# Working through a nanobody interface on a DUF493 protein

The starting design is a 120-residue nanobody whose CDR loops sit against the strands and an adjoining loop of a DUF493 domain-containing protein from Deferribacter.

Target: MKGIDKQKIKDLIDFPVIYTFKIIGVNSDSFILDVEGIFSQKEILSLKWEKSRLNKYISATVIVEISNEDELIAYYEKIKAIKEVKYFL

Starting nanobody: QVQLVETGGGLVQAGGSLRLSCAASGNIIFILETGWFRQAPGKQRELVAAIDVDGDTDYADSVKGRFTISRDNTKGSVYLQMNSLKPEDTAVYYCAADLIDYGGQLNFYWGRGTQVTVSS

A model of the two together, with the target as the first chain:
Amino acid sequence: MKGIDKQKIKDLIDFPVIYTFKIIGVNSDSFILDVEGIFSQKEILSLKWEKSRLNKYISATVIVEISNEDELIAYYEKIKAIKEVKYFL
Amino acid sequence: QVQLVETGGGLVQAGGSLRLSCAASGNIIFILETGWFRQAPGKQRELVAAIDVDGDTDYADSVKGRFTISRDNTKGSVYLQMNSLKPEDTAVYYCAADLIDYGGQLNFYWGRGTQVTVSS
């Protein structure tokens, strides 16, 4: 599986790339800290937070440089594992 | 791009029932929460009921026990069942939602509203 997925990523993306993650979850301190923790070892080029109108949810737009397909996959796995995440791109 | 459309409003006698429907269409990736709001003449628009992506619901005190919000996960429609209606429930009812559109942007959208009139 990962070999096939990696080759499709390599076919679609030229690395290194300036990549935008969009991560939406519960508007809680723990979710916010989880998102920030995932990117703690990266130079964050941009980080924007937007709350939902009814204030239950919050969206992070995170822009970082991603060096290769393995790194990209690893970030998505970490994002998927966040307890309070509801959606991500 | 994104459109919310309410149906099911009308004239009903006190004590009666109505069921409002909200259909969402357009460039929607994911709906986080849908709410019903109402606005009576000369009043501010107020939240009546909301249902989130997990199915958790919330109600205004004035409608608790009489109104039920629900979602058809197959069709994505959101409903407001209004029972034991009172003249003070007379208002324009609006569907609204926090959602993620095709740009990946978290945005809030309003429907056009549907009139509910409860006669004594």

Numbering runs sequentially along each chain, without an antibody scheme. Every structure and outcome here is a computed prediction, not a bench measurement.

CDR1 leans on the target's Ile24, Leu54, Tyr57 and Tyr87. The binder's Glu33 and Asp52 form salt bridges with target Lys56, and its Asp54 pairs with Lys86. CDR3 stretches from the target's Lys22 to its loop at Ser52, Arg53 and Leu54. All changes are in the binder, and each mutant is built on the current lead, initially this design.

## CDR3 and its CDR1 neighbours

The first mutant combines Gly104Lys and Phe108Val. Gly104 grazes the target's Lys22 and Leu89, while Phe108 rests on Arg53 and Leu54. Adding these changes should make predicted binding weaker. Lys104 reaches Leu89, but Val108 keeps only Arg53, and binder Asp98 loses its hydrogen bond to Leu54's backbone. Valine may be too short to cover this loop.

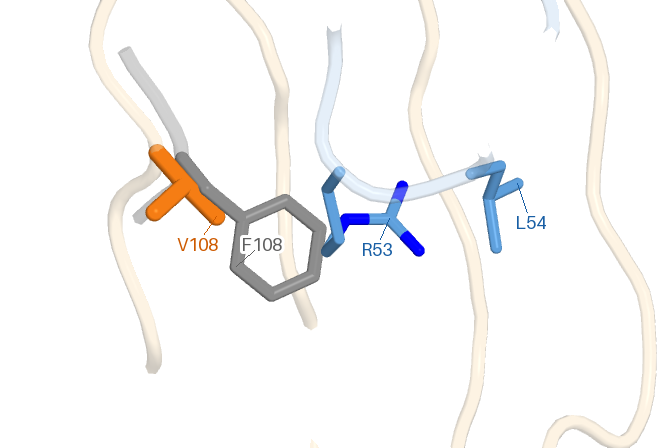
Phe108Val beside target Arg53 and Leu54, with the old side chain gray, the new one orange and target residues blue. These views use one predicted model apiece and draw its polar contacts as dashes; a bond that most other predictions lack is treated as absent in the text.

Next come Ile29His, Asp98Glu, Ile100Tyr and Gly103Ile. Ile29 touches target Tyr87, and Ile100 touches Ile24 and Tyr87. Asp98 lies against Ser52 and Arg53, hydrogen-bonding to the Arg53 and Leu54 backbone, while Gly103's backbone bonds to Lys22. This binder is a weaker predicted hit than the current lead. His29 and Tyr100 find hydrogen bonds to Tyr87 and Ser59 respectively, but the bonds to Leu54 and Lys22 disappear. Binder Leu32 and Leu106 also lose packing, so the larger residues may disturb the fit.

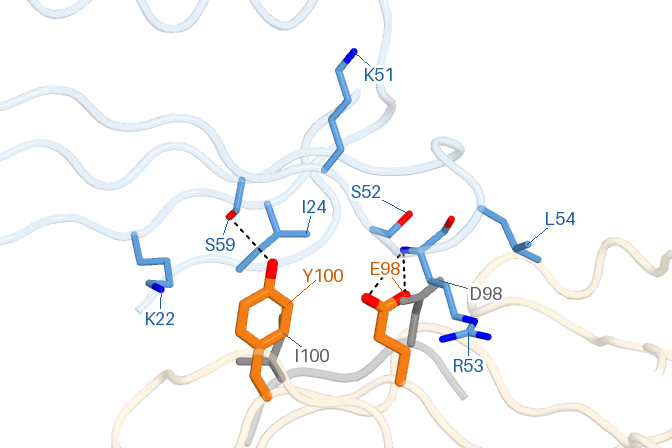
Asp98Glu and Ile100Tyr near target Lys22, Ile24, Arg53, Leu54 and Ser59.

Leu32Ile and Gly103Leu alter a leucine resting on target Ile24 and Tyr57, and the glycine bonded to Lys22. It would seem they leave predicted affinity lower. No reliable pose emerges, so contacts cannot explain the loss.

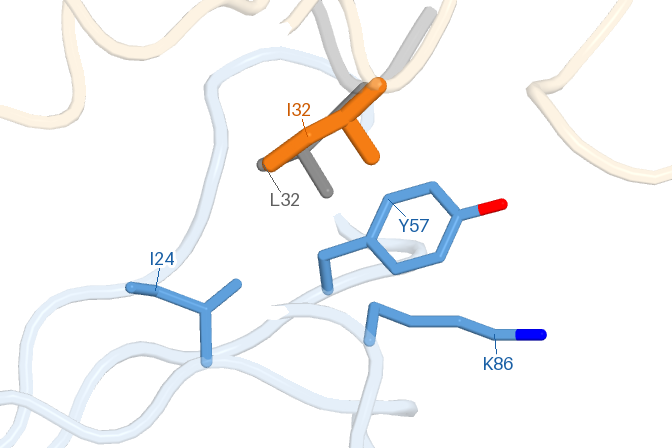
Leu32Ile with target Ile24, Tyr57 and Lys86.

## CDR2 and the patch around target Lys56

Ile29Val trims a side chain on target Tyr87, and Asp52Thr replaces an acid that pairs with Lys56 and both hydrogen-bonds to and touches Tyr57. Judged against the current lead, this mutant's modelled hold is firmer, and both changes carry forward. Val29 keeps Tyr87, although binder Phe30 leaves it. Thr52 lies against Lys56 and Tyr57, while binder Asp58 takes up a salt bridge to Lys56. Threonine may preserve packing while easing the crowding of acids around that lysine.

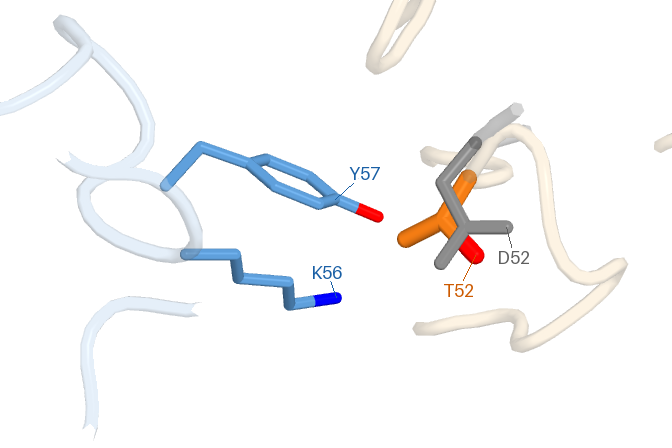
Asp52Thr beside target Lys56 and Tyr57.

Now take Phe30Asp, Asp58Trp, Asp98Trp and Phe108Gln. Phe30 brushes target Lys86, Asp58 pairs with Lys56, and Asp98 and Phe108 hold Arg53 and Leu54. Here's my read: probably a large loss in predicted affinity. The pose is uncertain, but trading two interacting acids for bulky rings is a plausible cause.

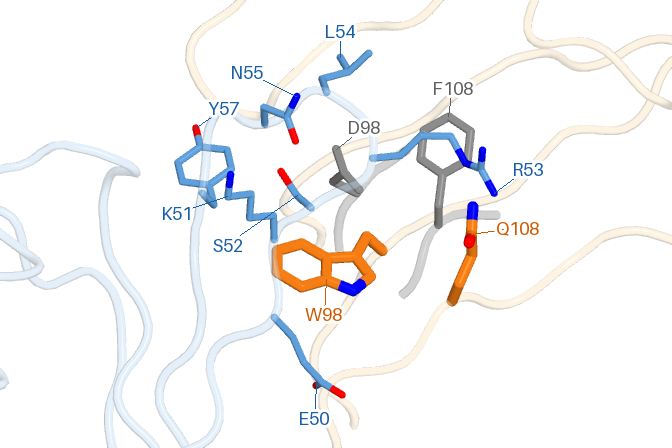
Asp98Trp and Phe108Gln near target Ser52, Arg53 and Leu54.

Another mutant carries Leu32Arg, Thr52Pro, Gly103Asn and Gly104Asn. Leu32 now touches target Tyr57 and Lys86, and Thr52 touches Lys56 and Tyr57. Gly103 currently has no stable partner, and Gly104 skims Lys22, Ile24 and Leu89. Adding these should make computed binding much weaker. There is no dependable pose, though arginine near Lys86 could be repelled and proline could strain CDR2.

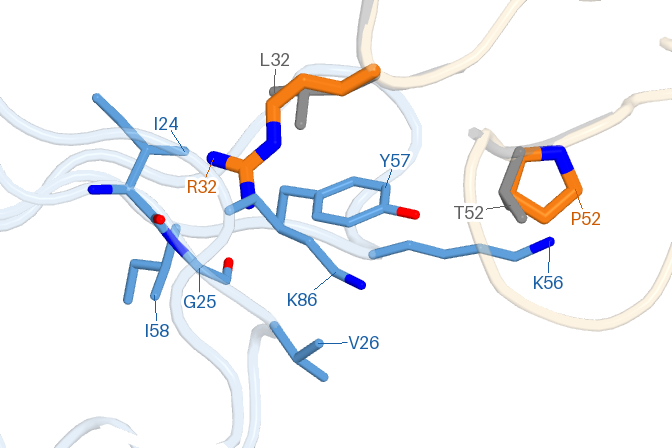
Leu32Arg and Thr52Pro laid onto the earlier design's pose, near target Ile24, Lys56, Tyr57 and Lys86.

## Along CDR3, from the target loop to Lys22

Asp58Ala, Asp98Leu, Gly104Phe and Phe108Leu replace the acid paired with target Lys56, both residues holding Arg53 and Leu54, and the glycine near Leu89. This binder is a far weaker predicted hit. Its placement is unresolved, but alanine and leucine cannot supply the polar bonds those aspartates make.

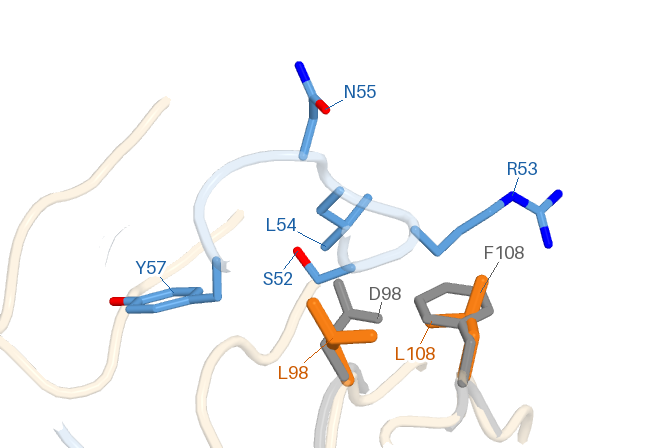
Asp98Leu and Phe108Leu laid onto the earlier design's pose, near target Ser52, Arg53 and Leu54.

Asp98Gln and Ile100Lys change the acid bonded to the target loop's backbone and the isoleucine on Ile24 and Tyr87. It would seem they leave modelled affinity much lower. Without a trustworthy pose, I can only infer that removing a negative charge and adding a positive one suits this lysine-rich face poorly.

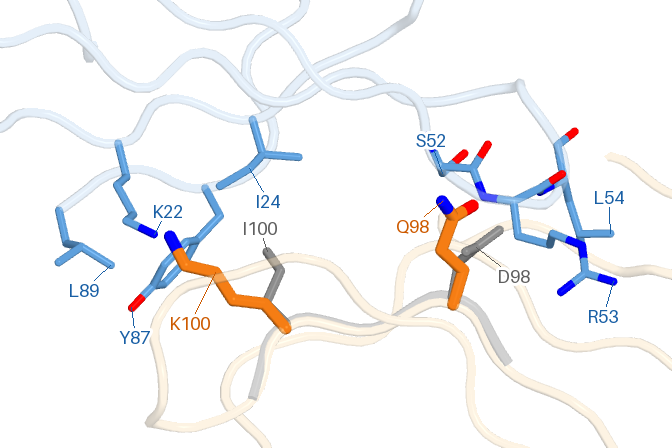
Asp98Gln and Ile100Lys laid onto the earlier design's pose, near target Ile24, Arg53, Leu54 and Tyr87.

Phe30Met and Gly104Ala involve residues that only skim the target, at Lys86 and at Lys22, Ile24 and Leu89 respectively. Judged against the current lead, the predicted hold is firmer, so both are kept. Met30 settles on Lys86, and Ala104 nestles against Lys22, Tyr87 and Leu89. Binder Gly103 regains its Lys22 bond, and Leu106 reaches target Ile58. Alanine's methyl may fill a small gap, while flexible methionine can follow lysine's hydrocarbon stem.

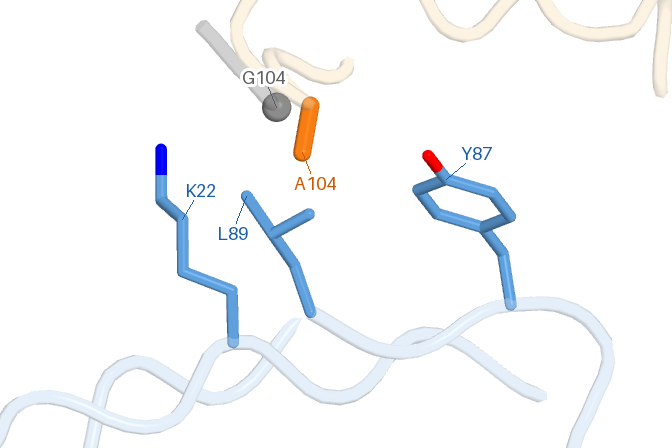
Gly104Ala among target Lys22, Tyr87 and Leu89.

## Side chains over the target's strands

Leu32Gly removes the side chain on target Tyr57 and Lys86, and Gly35Trp enlarges a residue just brushing Leu54. My read is a probable large drop in computed affinity. No convincing pose forms. Lost packing or a tryptophan crowding the nanobody's own fold could each be responsible.

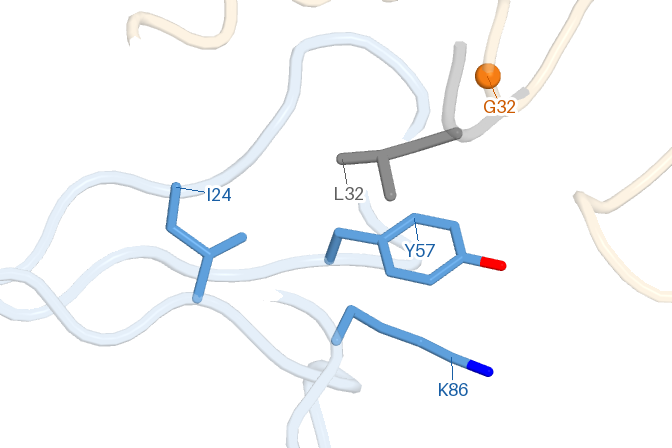
Leu32Gly laid onto the earlier design's pose, with target Ile24, Tyr57 and Lys86.

Leu99Val, Ile100Val, Gln105Asp and Leu106Ile all fall in CDR3. Leu99 has no lasting target contact, Ile100 touches target Ile24 and Tyr87, Gln105 grazes Lys22, and Leu106 lies on Ser52, Ile58 and Ser59. Adding these should make predicted binding tighter, and all four join the current lead.

Asp105 forms a salt bridge with Lys22, Ile106 exchanges Ile58 for Ile24, Val100 keeps its partners, and Val99 stays uninvolved. Binder Val53 now touches target Tyr57, and Asp54 hydrogen-bonds to it. The added charge pair and compact packing both look helpful, but their shares cannot be separated.

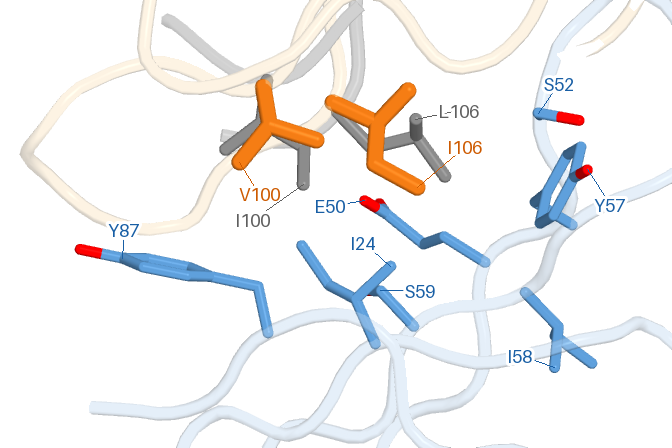
Leu106Ile and Ile100Val near target Ile24, Ser52, Ser59 and Tyr87.

Then come Leu32Phe, Gly35Val, Asp101Gly and Gly103Arg. Leu32 sits on target Ile24, Tyr57 and Lys86, Gly35 and Asp101 skim Leu54 and Tyr87 respectively, and Gly103 bonds to Lys22. This binder is a much weaker predicted hit. The pose is too uncertain to interpret, though the ring might not fit and arginine could repel Lys22.

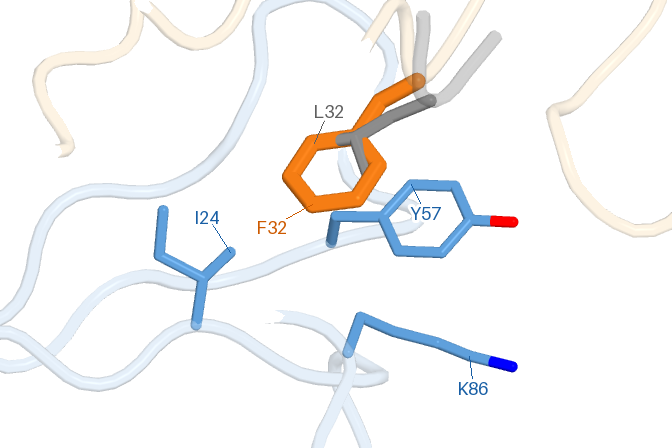
Leu32Phe with target Ile24, Tyr57 and Lys86.

Val53Ile extends a side chain on target Tyr57, while Asn107Glu alters one with no steady partner. It would seem they leave predicted affinity about where it was, and neither is kept. Ile53 still touches Tyr57, Glu107 finds nothing, and binder Met30 adds Tyr87. An acid with no partner may simply have little to offer.

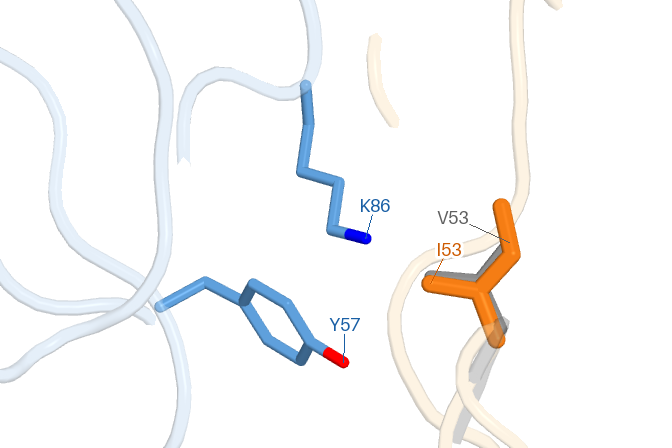
Val53Ile beside target Tyr57 and Lys86.

## The CDR3 tip and base

Ala96Leu and Ala104Phe enlarge one alanine grazing target Leu54 and another tucked against Lys22, Tyr87 and Leu89. Judged against the current lead, the modelled hold is looser. Leu96 reaches Arg53 and Leu54, but Phe104 gives up Lys22. Binder Phe108 loses Leu54 and Asp54 loses its Tyr57 bond. Despite gains at binder Asp98 and Ile106, the bulk seems to displace useful contacts.

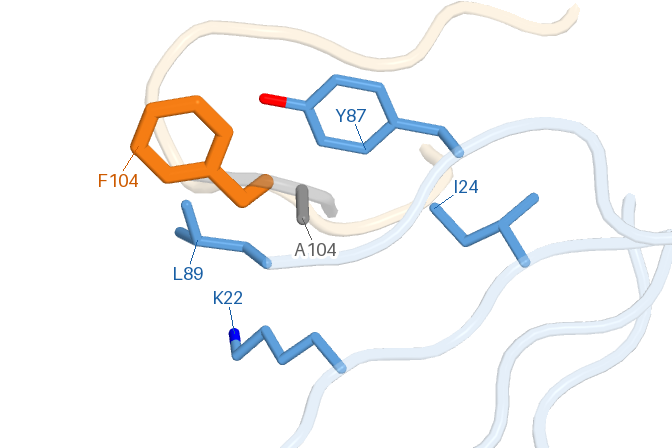
Ala104Phe near target Lys22, Ile24, Tyr87 and Leu89.

Gly103Val, Ala104Thr, Asp105Gln and Ile106Phe rewrite the three residues engaging target Lys22 and the isoleucine on Ile24, Ser52 and Ser59. Here's my read: probably a large loss in predicted affinity. Phe106 spreads widely across the target, and Thr104's backbone bonds to Lys22, but Val103 disengages and the salt bridge vanishes. Broader packing apparently does not compensate.

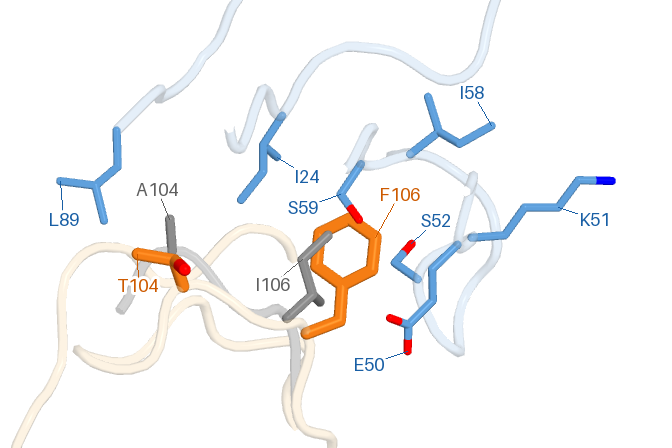
Ile106Phe and Ala104Thr near target Ile24, Glu50, Ser52, Ser59 and Leu89.

Asp105Gly and Phe108Ser remove the acid paired with target Lys22 and the ring on Arg53 and Leu54. Adding them should make computed binding far weaker. Gly105 has no stable contact, Ser108 merely brushes Arg53, and binder Glu33 swaps its Lys56 salt bridge for a hydrogen bond to Ser52. Both ends of CDR3's contact surface seem to loosen together.

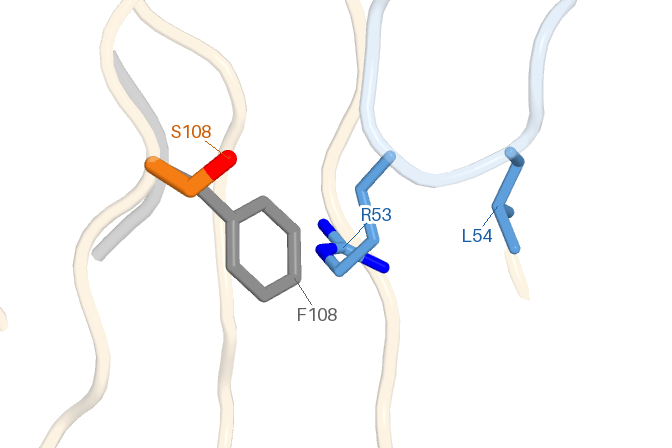
Phe108Ser beside target Arg53 and Leu54.

Consider Met30Trp, Thr34Glu, Gly103Glu and Phe108Tyr. Met30 touches target Lys86, Thr34 grazes Leu54, Gly103 bonds to Lys22, and Phe108 covers Arg53 and Leu54. This binder is a far weaker predicted hit. Trp30 and Glu103 preserve those positions' contacts, but Glu34 has no steady partner and Tyr108 only skims Arg53. Binder Phe37 loses Leu54, and Glu33 trades its salt bridge for hydrogen bonds. Added polarity around hydrophobic Leu54 may be the trouble.

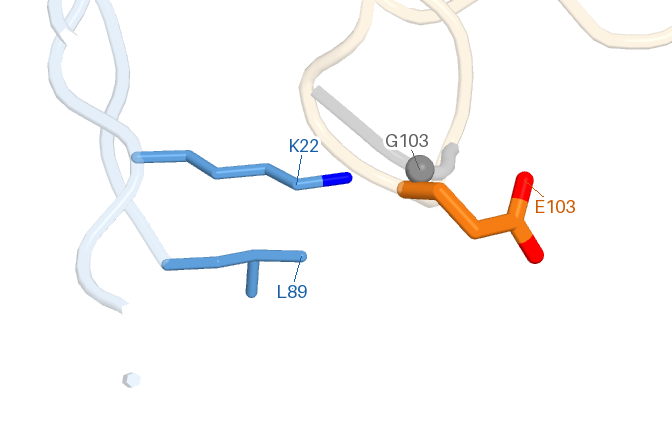
Gly103Glu near target Lys22 and Leu89.

## The whole interface

The best design carries Ile29Val, Phe30Met, Asp52Thr, Leu99Val, Ile100Val, Gly104Ala, Gln105Asp and Leu106Ile. It has a confidently modelled interface and is predicted to bind far better than the start.

Final nanobody: QVQLVETGGGLVQAGGSLRLSCAASGNIVMILETGWFRQAPGKQRELVAAITVDGDTDYADSVKGRFTISRDNTKGSVYLQMNSLKPEDTAVYYCAADVVDYGADINFYWGRGTQVTVSS

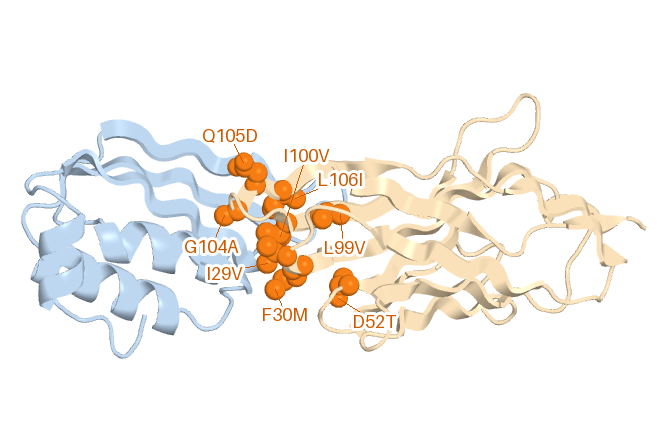
The whole final complex, with the target pale blue, the binder pale orange and side chains that differ from the start as orange spheres.

Because changes came in groups, single-position preferences remain inferences. The predictions favor acids placed to meet the target's lysines: binder Asp105 for Lys22, Glu33 and Asp58 for Lys56, and Asp54 for Lys86. At the target's Arg53 and Leu54, they favor Asp98 bonding to the backbone, with Phe108 and framework Phe37 providing nonpolar cover.

Across the target's Ile24, Tyr57, Tyr87 and Leu89, they favor modest hydrophobic side chains such as binder Val29, Leu32, Val100, Ala104 and Ile106. Met30 suits the stem of Lys86, Thr52 fits against Lys56 and Tyr57, and glycine remains the preferred residue at binder position 103.

They argue against adding positive charge, putting bulk at binder positions 35, 103 or 104, or replacing Leu32, Asp98, Asp105 or Phe108, even with a close relative.